# Side-chain changes in a minibinder against a Deinococcus soli response regulator

## The target and its site

The target was a response regulator transcription factor from Deinococcus soli, possibly a single domain of the full protein. The binder was a helical miniprotein of 66 residues.

Target sequence: MTTPTPCPACAARDVVRAAAQAKIAHLTPRQLDIARLIAQGKRNLQISLELDIGEKTVRNITAQIYAELNLNTRTELGRLVWEAE

Starting binder sequence: LRELLDAYLSDDPDGRTRLRILRNAVRSRLGLSDEEYRRYVREHGDEVIAILDSFSDEELIGFANA

A model of the two together, with the target as the first chain:
């Protein structure tokens, strides 16, 4: 009976995914919903209409997301969201 | 810039009345049910924004009572 050795690329991906999942685990469900839409390239008005929340609320929650994740750019957020999948 | 609409919405601290007006305007222009609207916004968001940009403030205020 043999246990397959995981390939190095698969193991590296699993480490990256686990680290990303740990980072986003502290987001509220609303913050995570907004983070995913930002990662898709959606603008604040579009997010507002899609989630049925005010644009000011979207801006405030977006600021909370960047602060909690210690991120500065939409590209960084998109990468993190993608890695956690 | 929605100067007349913003003046009309003098007490809208969470922006929910504004949001309702914008939703009603889009639904009316496209003839969408509520469920169709939610899908359309999700899938065609840039088009929805363009549609909203085509309304005047006076037209949007007309949806305040819808």
């Amino acid at each position: 009976m043999t246990t397959p050795t995981p390939c190095p690329a698969c193991a590296a991906r699993d480490v990256v995914r686990a680290a990303a999942q740990a980072k986003i685990a502290h987001l509220t469900p609303r913050q995570l919903d907004i983070a995913r839409l930002i990662a898709q390239g959606k603008r604040n008005l579009q997010i507002s209409l899609e989630l049925d929340i005010g644009e000011k609320t979207v801006r405030n929650i977006t600021a909370q997301i960047y602060a909690e994740l210690n991120l500065n750019t939409r590209t960084e957020l998109g990468r993190l969201v993608w890695e956690a999948e | 810039l929605r100067e007349l609409l913003d003046a009309y919405l003098s007490d809208d601290p969470d922006g929910r009345t504004r949001l309702r007006i914008l939703r009603n305007a889009v639904r009316s222009r496209l003839g969408l049910s509520d469920e169709e609207y939610r899908r359309y916004v999700r899938e065609h968001g840039d088009e929805v924004i363009a549609i909203l940009d085509s309304f005047s403030d006076e037209e949007l205020i007309g949806f305040a009572n819808a």

Nothing here was measured; every structure and every effect on binding is a computed prediction.

The site covered a target helix and its flanking loops. It offered hydrophobic side chains at Leu45, Leu49 and Ile53, interspersed with polar ones at Lys42, Arg43, Gln46, Glu50 and Asp52. The starting binder met this surface with helices 2, 3 and 4. Each mutant was made from, and compared with, the best design so far, called the reference.

## Mutant 1: Ile49Asn

Binder Ile49, in helix 4, lay against target Leu45 and Gln46. As for Ile49Asn, it was predicted to bind the target far more loosely, and was discarded. No reliable bound arrangement emerged. A polar amide probably made a poor substitute for a hydrocarbon beside the target's leucine.

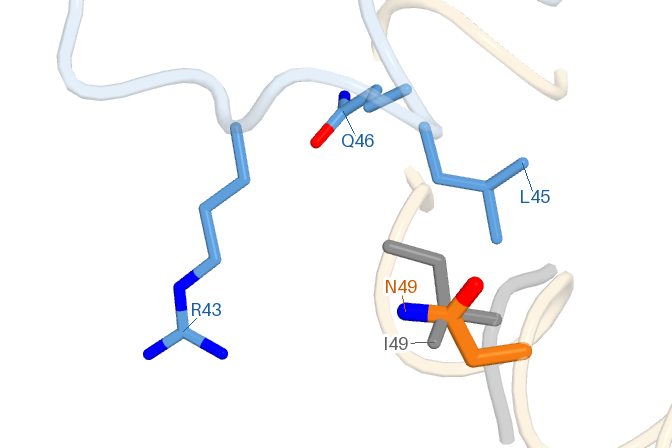
Ile49Asn is shown with the old side chain in gray, the new one in orange, and target Arg43, Leu45 and Gln46 in blue. Only one of the repeated predictions is pictured each time, with dashes for its possible hydrogen bonds; the text goes by what most predictions agree on, which may be fewer bonds.

## Mutant 2: Arg42Trp

Binder Arg42, in helix 3, made a backbone hydrogen bond to target Lys42 and rested on target Glu50. Predicted binding with Arg42Trp worsened sharply, so arginine stayed. The mutant could not be placed on the target with confidence. A rigid, neutral indole may have been unable to replace a flexible, positive chain next to the glutamate.

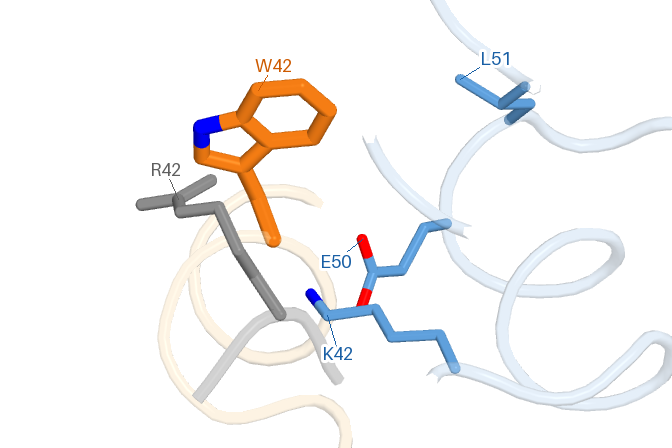
Arg42Trp is shown near target Lys42, Glu50 and Leu51.

## Mutant 3: Asp46Tyr

Binder Asp46, in helix 4, formed a salt bridge with target Arg43. Asp46Tyr was evaluated for its effect on binding, and the computed verdict was strongly unfavorable. The reference stood. The modelled complex was uncertain, but tyrosine both removed the negative charge and added a large ring, and either could have been responsible.

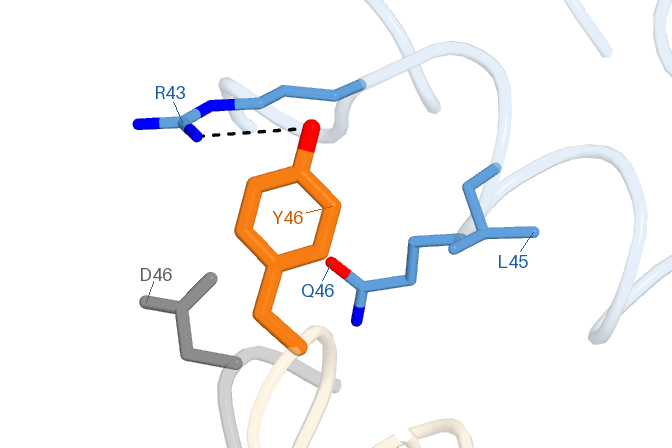
Asp46Tyr appears beside target Arg43, Leu45 and Gln46.

## Mutant 4: Leu19Thr/Ala66Gln

Binder Leu19, in helix 2, contacted target Leu49, Asp52 and Ile53, while Ala66, at the binder's end, had no lasting partner. Given Leu19Thr/Ala66Gln, predicted binding rose, and both changes entered the reference.

Thr19 still lay against target Leu49 and Ile53 and added a hydrogen bond to the latter's backbone. Backbone hydrogen bonds also appeared from binder Asp14 to target Thr57 and from binder Val41 to target Gln46. Threonine carries both a methyl and a hydroxyl, which plausibly suited a spot where hydrophobic side chains adjoined exposed backbone. Gln66 found no steady contact, making Thr19 the likelier contributor, although neither change was tested separately.

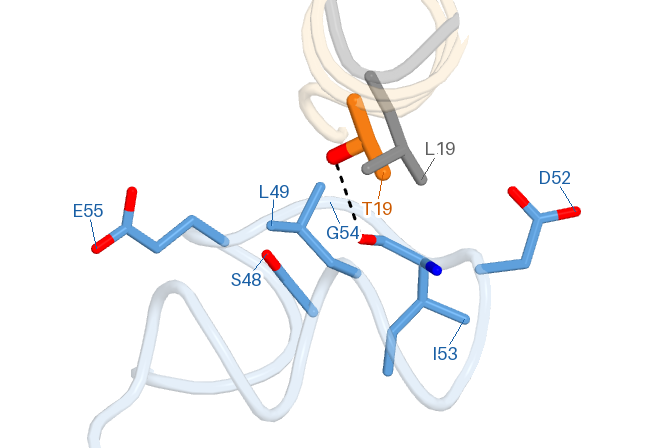
Leu19Thr is shown among target Ser48, Leu49, Asp52, Ile53, Gly54 and Glu55.

## Mutant 5: Leu52Met

Binder Leu52, in helix 4, only grazed target Leu45 and Leu49. With Leu52Met, the binder was expected to bind far less avidly, and leucine was retained. There was no trustworthy complex to inspect, and such light contacts did not explain so large a loss. Perhaps the branched leucine helped hold the binder's own helices in position.

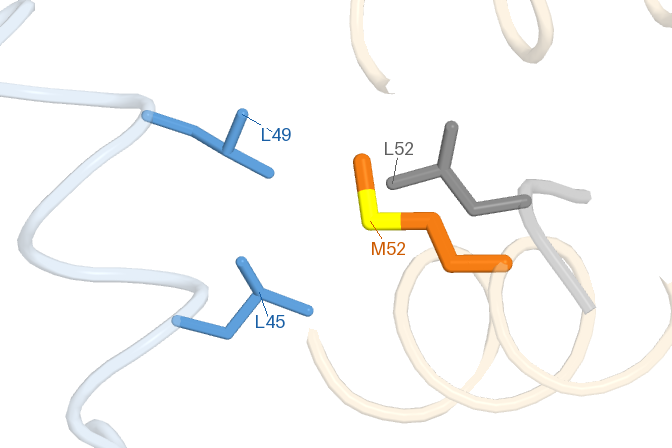
Leu52Met is drawn with target Leu45 and Leu49.

## Mutant 6: Arg42Lys

This change returned to binder Arg42, the partner of target Lys42 and Glu50. Taken alone, Arg42Lys was predicted to bind about as tightly as the reference, and it was not adopted.

The new lysine preserved both contacts, although the distant bond from binder Asp14 to target Thr57 disappeared. Set beside the tryptophan result, this suggested that a long, flexible, positive side chain mattered more than arginine's particular guanidinium group.

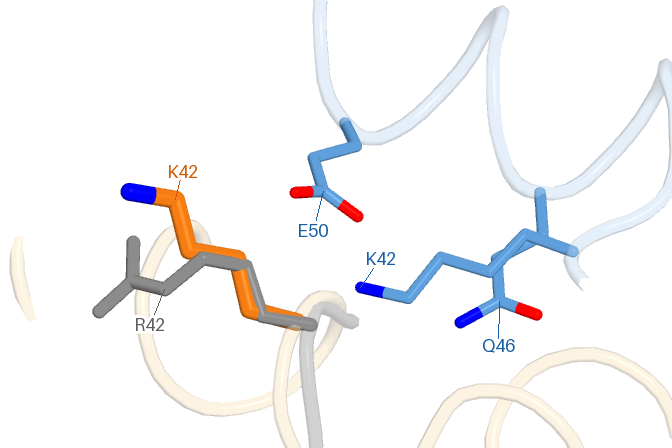
Arg42Lys is shown next to target Lys42, Gln46 and Glu50.

## Mutant 7: Val48Phe

Binder Val48, in helix 4, made only marginal contact with target Leu49. In the case of Val48Phe, the prediction was for much looser binding, and the change was dropped. No dependable binding geometry was found. The aromatic ring may have been too large for the space, crowding either the target or the binder's own core.

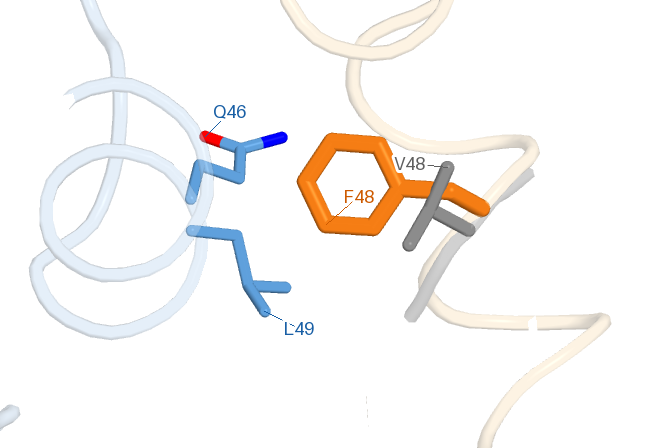
Val48Phe appears near target Gln46 and Leu49.

## Mutant 8: Gly45Ala

Binder Gly45, in helix 4, scarcely reached target Gln46. Computed binding with Gly45Ala improved, and this mutant became the reference.

Ala45 nestled against target Gln46 and made a backbone hydrogen bond to it. The same glutamine also gained a hydrogen bond with binder Asp46 and renewed its packing with binder Ile49. The backbone bonds from binder Asp14 to target Thr57 and from binder Val41 to target Gln46 were lost. The added methyl probably filled a small gap, and alanine's greater helix propensity may also have steadied helix 4.

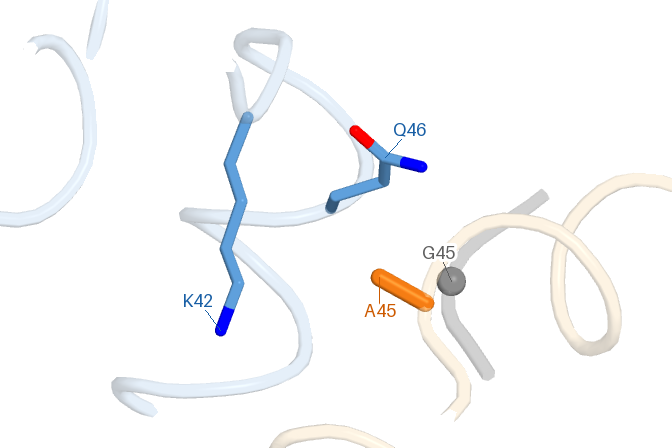
Gly45Ala is shown with target Lys42 and Gln46.

## Mutant 9: Tyr37Phe/Asp46Lys

Binder Tyr37, in helix 3, brushed target Leu49, and binder Asp46 was now hydrogen-bonded to target Gln46. When Tyr37Phe/Asp46Lys was assessed, its predicted effect on binding was very unfavorable. Neither change was kept.

Phe37 retained the faint contact, but Lys46 had no stable partner. Binder Ala45 lost its bond to target Gln46, while binder Arg23 gained packing against target Asp52. Placing a positive charge near target Arg43 was a plausible cause of the decline, though the loss of the tyrosine hydroxyl could also have contributed.

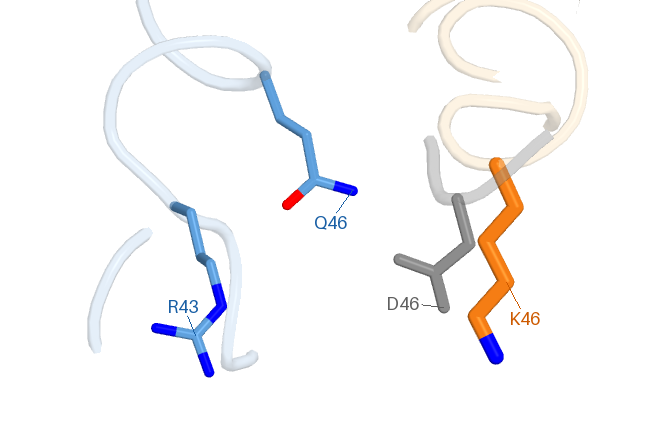
Asp46Lys is drawn beside target Arg43 and Gln46.

## Mutant 10: Asp46Tyr/Ile49Phe

Both changes fell in binder helix 4, where Asp46 bonded to target Gln46 and Ile49 covered target Leu45 and Gln46. Given Asp46Tyr/Ile49Phe, modelled binding dropped steeply, leaving the reference unchanged. The binder's position on the target was unresolved. Two rings a helical turn apart may have crowded the site, but Asp46Tyr had already fared badly alone, so little could be concluded about phenylalanine.

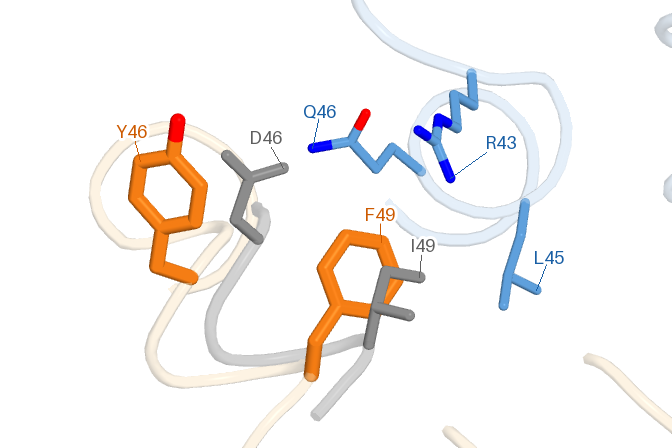
Asp46Tyr and Ile49Phe are shown with target Arg43, Leu45 and Gln46.

## Mutant 11: Tyr37Lys/Asp46Asn

This pair again replaced binder Tyr37, at the fringe of target Leu49, and binder Asp46, the partner of target Gln46. With Tyr37Lys/Asp46Asn, the binder was predicted to hold the target much less avidly, and the pair was rejected.

No convincing complex was obtained. Asparagine can still form hydrogen bonds but lacks aspartate's charge, while lysine replaced a ring that may have supported the fold. The two effects could not be separated.

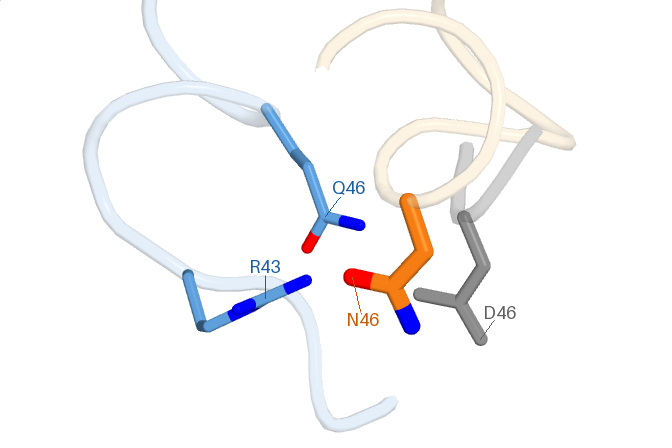
Asp46Asn is laid onto the reference's pose, near target Arg43 and Gln46.

## Mutant 12: Arg16Glu/Asp46His

Binder Arg16, in helix 2, formed a salt bridge with target Asp52 and a hydrogen bond to its backbone, while binder Asp46 engaged target Gln46. Taken as a whole, Arg16Glu/Asp46His was expected to bind less tightly than the reference, and was set aside.

Glu16 merely skimmed target Gly54, His46 hardly met target Gln46, and binder Ala45 lost its bond to that glutamine. The loss of polar contacts in two regions probably accounted for the result, perhaps with repulsion between the new glutamate and target Asp52.

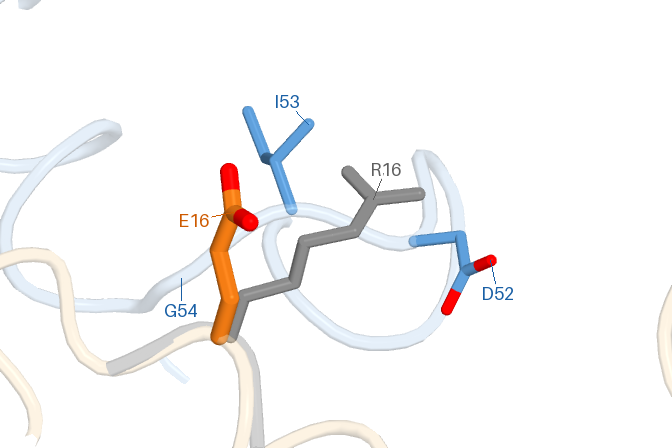
Arg16Glu appears alongside target Asp52, Ile53 and Gly54.

## Mutant 13: Val41Asn/Ala45Arg

Binder Val41, in helix 3, sat against target Leu49 and Glu50, and binder Ala45 fitted against target Gln46. For Val41Asn/Ala45Arg, computed binding was far looser, and both original residues stayed.

The mutant had no credible placement on the target. Asparagine may have spoiled a hydrophobic contact, and arginine may have been too bulky for a space previously occupied by glycine or alanine. Either change could have sufficed.

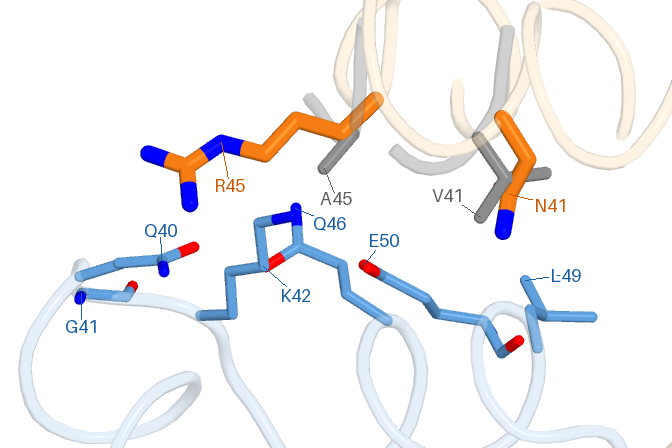
Val41Asn and Ala45Arg are shown among target Gln40, Gly41, Lys42, Gln46, Leu49 and Glu50.

## Mutant 14: Arg2Ser/Arg16Leu

Binder Arg2, in the opening loop, had no persistent target contact, whereas binder Arg16 held target Asp52 through both side chain and backbone. Predicted binding with Arg2Ser/Arg16Leu improved, and both changes were carried forward.

Leu16 packed against target Ile53, and binder Arg20, one helical turn along, took up a salt bridge with target Asp52. The binder thus seemed to gain a hydrophobic contact while keeping the aspartate paired, a compensation not seen with glutamate at position 16. Ser2 made no steady contact, although its contribution was not isolated.

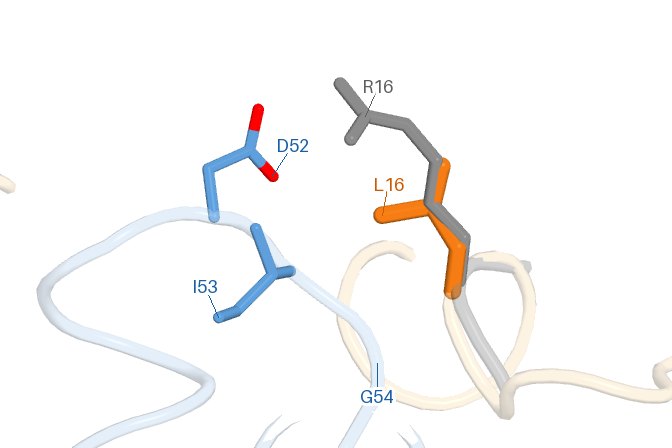
Arg16Leu is drawn next to target Asp52, Ile53 and Gly54.

## Mutant 15: Asp12Asn/Asp14His

In the binder loop before helix 2, Asp12 had no regular partner and Asp14 made a backbone-to-backbone hydrogen bond with target Lys56. Asp12Asn/Asp14His was evaluated, and the prediction for binding was markedly unfavorable. Both aspartates were retained.

The complex was too uncertain to interpret. A backbone bond needs no particular side chain, so the known contacts did not explain the loss. One or both aspartates may have shaped the loop or attracted the target's lysine.

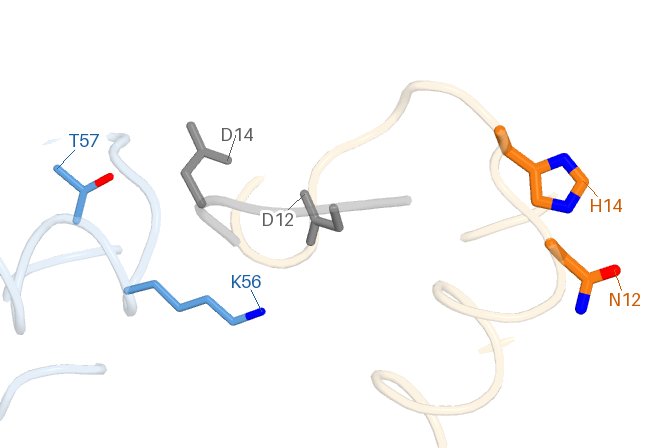
Asp12Asn and Asp14His are laid onto the reference's pose, beside target Lys56 and Thr57.

## Mutant 16: Ile49Leu

Binder Ile49 still rested on target Leu45 and Gln46. On its own, Ile49Leu was predicted to bind about as tightly as the reference, so isoleucine remained. The leucine kept both contacts and also reached target Arg43, without evident benefit. Together with the asparagine result, this suggested that the position needed a hydrophobic side chain but tolerated different branching.

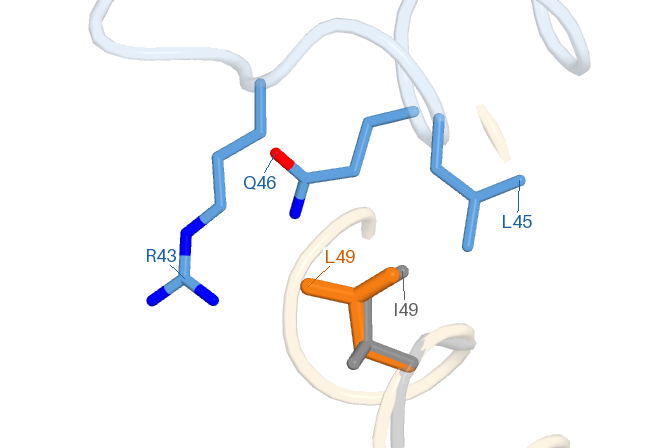
Ile49Leu is shown with target Arg43, Leu45 and Gln46.

## Mutant 17: Gly15Tyr/Leu22Asn

Binder Gly15, in the loop, lightly touched target Gly54 and Glu55, and binder Leu22, in helix 2, just reached target Leu45 and Leu49. Given Gly15Tyr/Leu22Asn, expected binding fell greatly, and the reference was kept.

No well-defined complex resulted. Tyrosine may have obstructed a close approach or a turn that glycine allowed, while asparagine may have disturbed hydrophobic packing. Neither was tried alone.

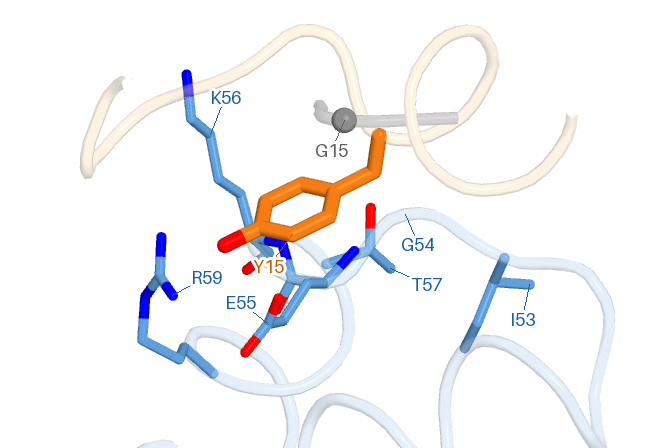
Gly15Tyr is laid onto the reference's pose, near target Ile53, Gly54, Glu55, Lys56, Thr57 and Arg59.

## The final design

The best design was mutant 14, which carried Arg2Ser/Arg16Leu/Leu19Thr/Gly45Ala/Ala66Gln relative to the start. It was predicted to bind far better than the starting binder, and its interface was modelled with confidence.

Final binder sequence: LSELLDAYLSDDPDGLTRTRILRNAVRSRLGLSDEEYRRYVREHADEVIAILDSFSDEELIGFANQ

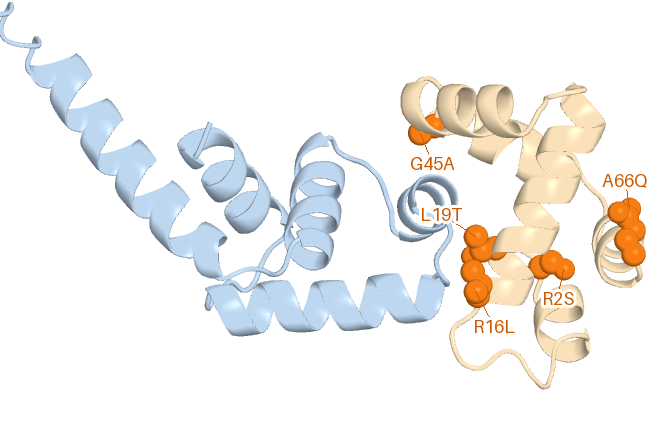
The whole final complex is shown with the target in pale blue, the binder in pale orange, and side chains that differ from the start as orange spheres.

## What this target wanted from a binder

Along binder helix 2, the predictions favored leucine at 16 against target Ile53, and threonine at 19 to combine packing on target Leu49 and Ile53 with a bond to the target backbone. Binder Arg20 and Arg23 paired with target Asp52, and binder Arg18 with target Glu55, although these arginines were never varied. In the preceding loop, the backbone of binder Asp14 held target Lys56.

On binder helices 3 and 4, the favored designs kept valine at 41 over target Leu49 and a flexible, positive residue at 42 beside target Glu50. Around target Gln46, they placed a small alanine at 45, aspartate at 46, and isoleucine or leucine at 49.

The predictions argued against aromatic bulk at binder positions 42, 46 and 48, a polar amide at 49, and methionine at 52. Less certainly, because the changes came in pairs, they discouraged other replacements of binder Asp46, glutamate at 16, arginine at 45, asparagine at 22 or 41, and alterations to Tyr37 or the loop before helix 2. Even residues at the very edge of the interface could be costly to replace.